Interviewer: What chemical problem does this site on a tautomerase family protein from Ramlibacter pose for a nanobody?

Designer: Its helices set acidic and basic side chains beside a nonpolar patch, so a binder must cover that patch while accommodating both kinds of charge. The structures and changes in binding discussed here are computed, and none has been confirmed by measurement.

Interviewer: The target sequence is MPYVRIELPPVVSKEAAHRIGDAVHEAMVETIAVPPDDKFQLITQHPAGAIVCTPEYLGVKHTERALFIQIFLAPGRTLQQKRALYAMVARDVARAADVSPSDVLISLVETLRENWSFGDGIAHYTL

The starting nanobody, numbered sequentially along its chain, is EVQLQASGGGLVQAGGSLRLSCAASGSTSDINSMAWYRQSPGKERELVAKSVFGLTIYADSVKGRFTISNDAAKNTVDLQMNSLKPEDTAVYYCNAKVSKVTARDYDRRHVWGQGTQVTVSS

What does S99G do in the binder's CDR3?

Designer: It is predicted to be deleterious. Serine only grazes the target's E26, and glycine makes no steady contact. So small a loss explains little, though glycine may loosen the loop.

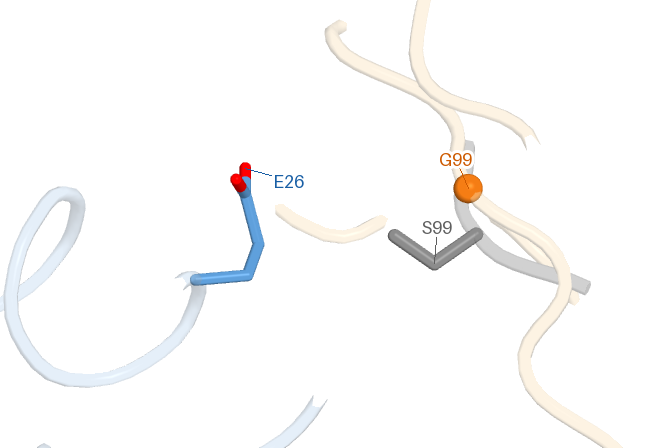
S99G near the target's E26, with the old side chain gray, the new one orange and target residues blue. These views use one predicted model apiece and draw its polar contacts as dashes; the text counts only contacts that most of the models share.

Interviewer: And K97Y, also in CDR3?

Designer: That variant scores below the start. Lysine forms salt bridges with the target's E26 and E30. Tyrosine lies against them and hydrogen-bonds to E26, but probably suits this acidic spot less well without a charge. The binder's Y106 also loses contact with the target's D92.

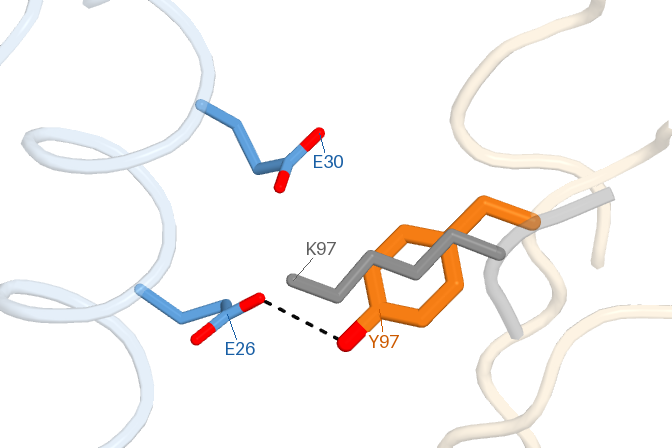
K97Y beside the target's E26 and E30.

Interviewer: What about A103P in the same loop?

Designer: It is predicted to bind more tightly and becomes the current lead. Alanine's backbone hydrogen bond to the target's R19 gives way to proline resting on A96. The binder's V101 gains contact with the target's D92, while Y106 loses it. Proline may help by restricting the loop's shape.

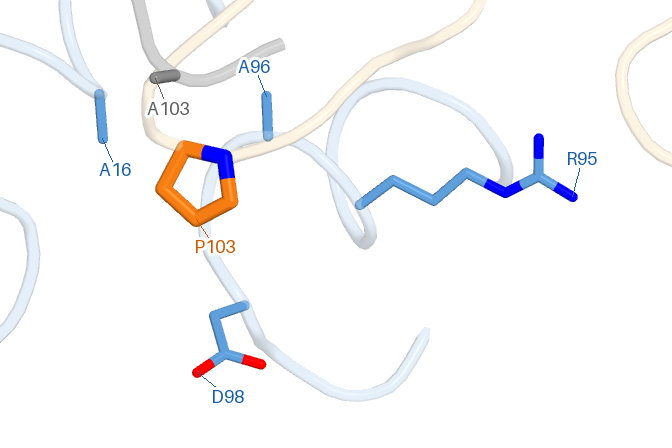
A103P near the target's A16, R95, A96 and D98, with the old binder laid onto the new pose.

Interviewer: How does L55Q fare in CDR2?

Designer: It is predicted to bind more weakly. Leucine nestles against the target's T31, Q80 and Q81. Glutamine still touches Q80 and Q81 and hydrogen-bonds to the T31 backbone, but that may not repay the cost of taking its amide out of water.

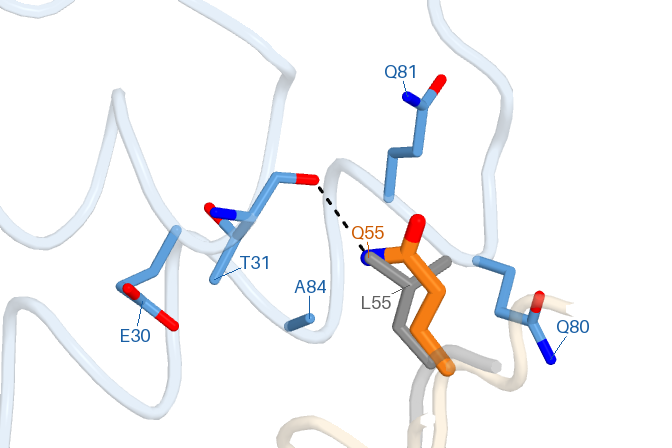
L55Q among the target's E30, T31, Q80, Q81 and A84.

Interviewer: Suppose I31E in CDR1 comes with L55I, R104A and D105S?

Designer: The variant scores far below the current lead. Binder positions 31 and 104 keep their backbone bonds to the target's R91 and R19, position 105 still skims R19, and isoleucine adds contact with A84. These contacts don't explain the drop, and no single substitution can be blamed.

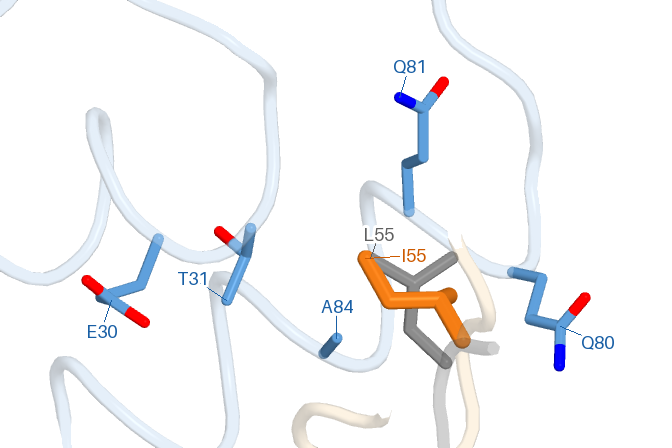
L55I with the target's T31, Q80, Q81 and A84.

Interviewer: What happens with K97R?

Designer: It is predicted to be neutral, so lysine stays. Arginine keeps the salt bridge to the target's E26 and leans on E30 without pairing with it. Beside the tyrosine result, this suggests that positive charge matters more than the exact pairing.

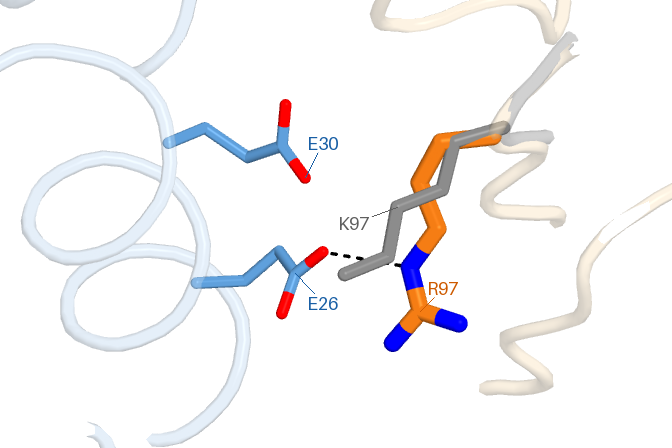
K97R beside the target's E26 and E30.

Interviewer: And S29D, F53S, I57H and P103S together?

Designer: They are predicted to be strongly deleterious, and the complex cannot be modelled with confidence. In the current lead, S29 makes backbone hydrogen bonds with the target's R91 and R95, F53 covers A84, A87, M88 and R91, P103 meets A96, and I57 has no lasting contact. Losing the aromatic ring is a plausible cause, but it is not isolated.

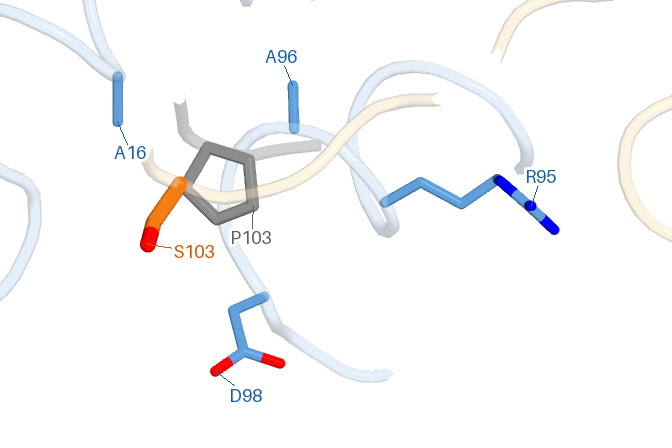
P103S with the target's A16, R95, A96 and D98.

Interviewer: What does S29N do alone in CDR1?

Designer: It scores level with the current lead and is not kept. The backbone hydrogen bonds with the target's R91 and R95 persist, which may explain why this side chain exchange matters little.

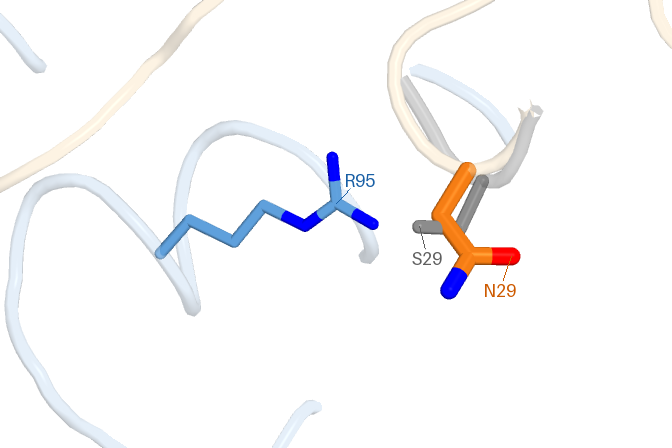
S29N near the target's R95.

Interviewer: How about D30N, I31V, V52I and L55M, across CDR1 and CDR2?

Designer: That combination is predicted to bind more weakly. Asparagine gives up the salt bridge to the target's R95, while valine retains the backbone bond to R91. Isoleucine presses more closely on the target's E30 and T31, and methionine adds A84, but the binder's G54 loses its backbone bond to Q80. The lost polar contacts may outweigh the added packing.

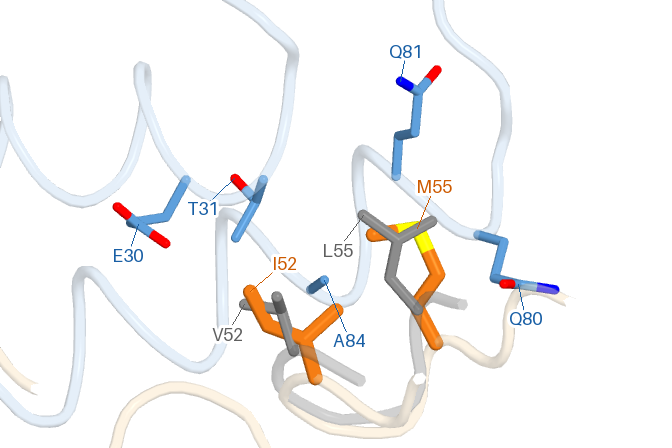
L55M and V52I near the target's E30, T31, Q80, Q81 and A84.

Interviewer: And N32S in CDR1?

Designer: It is predicted to be beneficial, and joins A103P in the current lead. Serine keeps asparagine's hydrogen bond to the target's R91 but no longer sits against M88. A smaller polar group may fit more easily, though the contacts show no obvious gain.

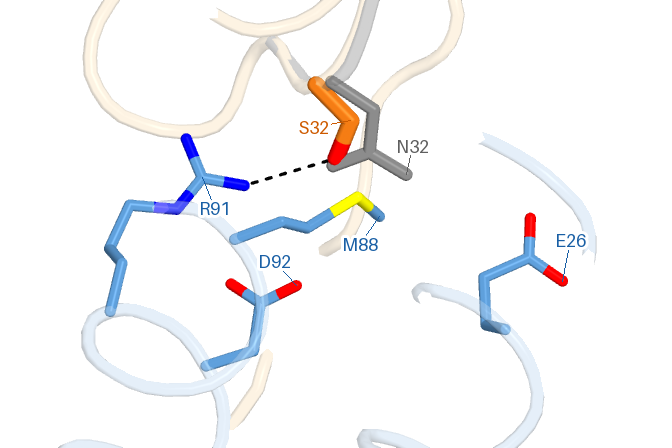
N32S near the target's E26, M88, R91 and D92.

Interviewer: What comes of H110D in CDR3?

Designer: Predicted binding is essentially unchanged, so histidine remains. Neither residue touches the target steadily. Elsewhere, the binder's P103 and R104 gain backbone bonds to the target's R19, while K97 loses its salt bridges to E26 and E30. Those shifts may offset each other.

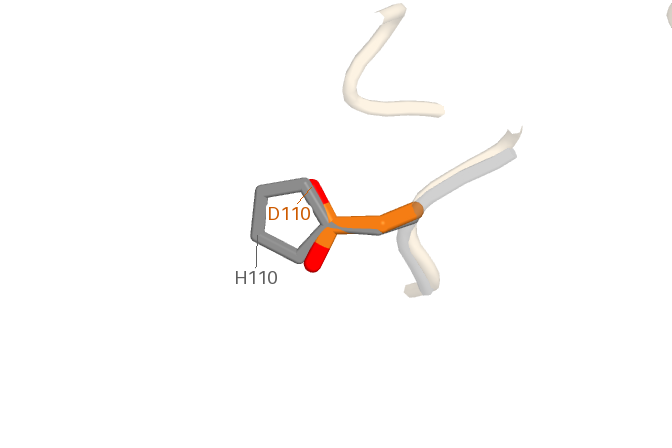
H110D, with no target residue close enough to be drawn.

Interviewer: What about S99T, K100R, R104T and Y106F, all in CDR3?

Designer: The variant scores above the current lead and replaces it. Threonine 99 lightly touches the target's E26 and M88 as well as serine's neighbors R91, D92 and R95. Position 100 still makes no steady contact, and threonine 104 settles onto the target's E15, which arginine only brushed. Phenylalanine keeps tyrosine's contact with D22 and E26 but leaves A23.

The binder's S32 also trades its bond to the target's R91 for contact with M88, and V101 leaves R95. The loop may fit better overall, but no one substitution earns the credit.

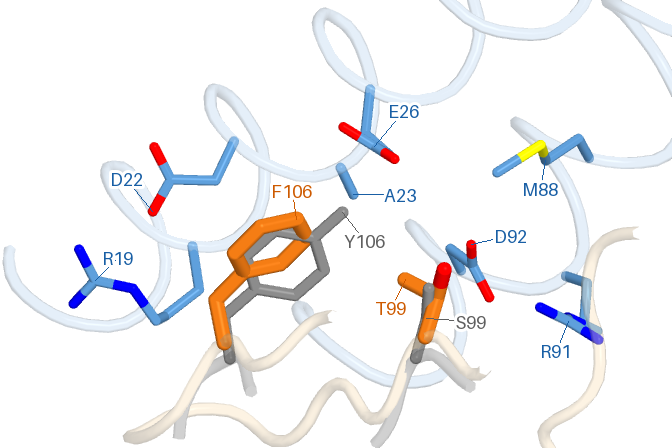
Y106F and S99T near the target's D22, A23, E26, M88, R91 and D92.

Interviewer: How does F53Y do in CDR2?

Designer: Weaker binding is predicted. The ring still covers the target's A84, A87, M88 and R91, and tyrosine adds a hydrogen bond to R91. Despite further gains elsewhere, the binder's S32 loses M88. The hydroxyl may be awkward to accommodate on this largely nonpolar patch.

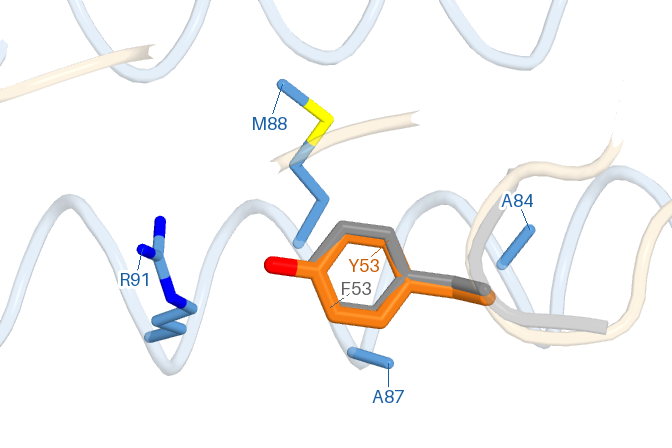
F53Y against the target's A84, A87, M88 and R91.

Interviewer: And its neighbor, V52F?

Designer: It is predicted to bind far more weakly. Valine just reaches the target's E30, T31 and A84. Phenylalanine presses on E30, and although the binder's L55 gains the target's A84, F53 loses R91. The bulky ring probably disturbs how CDR2 sits.

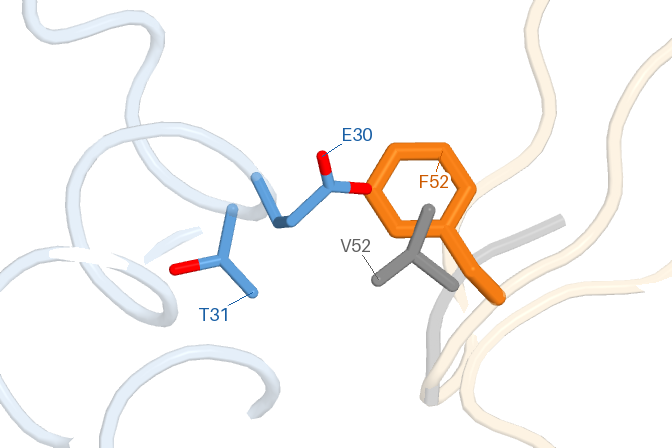
V52F beside the target's E30 and T31.

Interviewer: What if D30S, F53W, P103S and T104R come together?

Designer: They score below the current lead. Serine 30 forfeits the salt bridge to the target's R95, tryptophan covers the same patch as phenylalanine, serine 103 rests on A16, and arginine keeps the E15 contact. New hydrogen bonds from the binder's S32 and S33 to the target's R91 and E30 apparently don't compensate, and the cause remains unresolved.

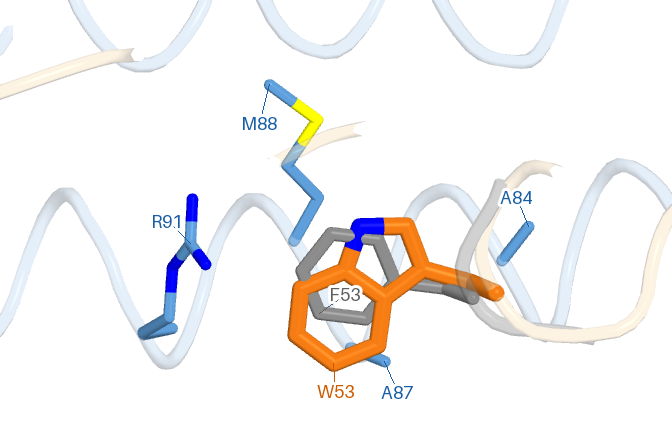
F53W against the target's A84, A87, M88 and R91.

Interviewer: And D30W in CDR1?

Designer: It is predicted to be neutral and is not carried forward. Tryptophan lies against the target's R95 where aspartate formed a salt bridge. Aromatic rings can interact favorably with arginine, so one contact may stand in for the other.

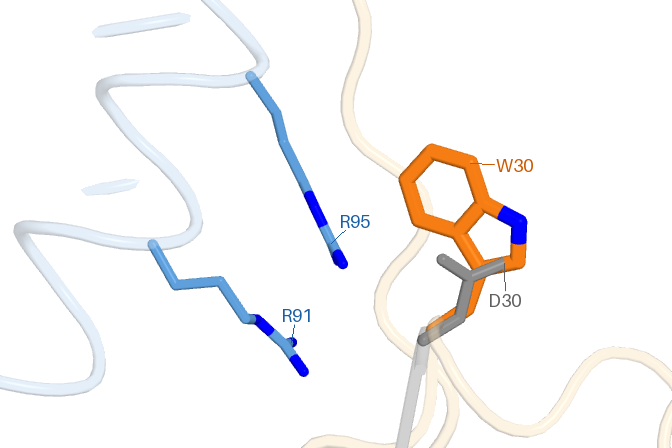
D30W near the target's R91 and R95.

Interviewer: Which design is best overall?

Designer: The one carrying N32S, S99T, K100R, A103P, R104T and Y106F. It is predicted to bind far more tightly than the start, with a confidently modelled interface.

Its sequence is EVQLQASGGGLVQAGGSLRLSCAASGSTSDISSMAWYRQSPGKERELVAKSVFGLTIYADSVKGRFTISNDAAKNTVDLQMNSLKPEDTAVYYCNAKVTRVTPTDFDRRHVWGQGTQVTVSS

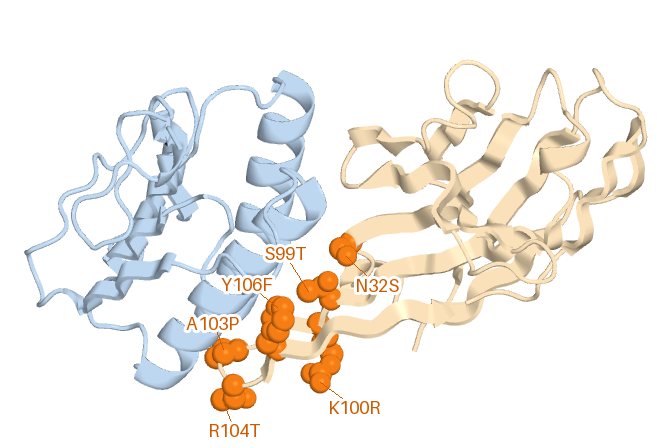
The final complex, with the target pale blue, the binder pale orange and side chains that differ from the start as orange spheres.

Interviewer: What does this target want from a binder?

Designer: In CDR2, the predictions favor phenylalanine at 53 over the target's A84, A87, M88 and R91, leucine at 55 against T31, Q80 and Q81, and a modest side chain at 52. In CDR1, they favor serine at 32 and aspartate or tryptophan at 30 facing the target's R95, while positions 29 and 31 bind through their backbones.

The target's E26 and E30 are met by the binder's K50, K97 and R108, with arginine also acceptable at 97. Proline is favored at binder position 103, while T99, R100, T104 and F106 are supported only as a group. The predictions argue against glycine at 99, tyrosine at 97 or 53, glutamine at 55 and especially phenylalanine at 52, even where the substitution adds a hydrogen bond or closer packing.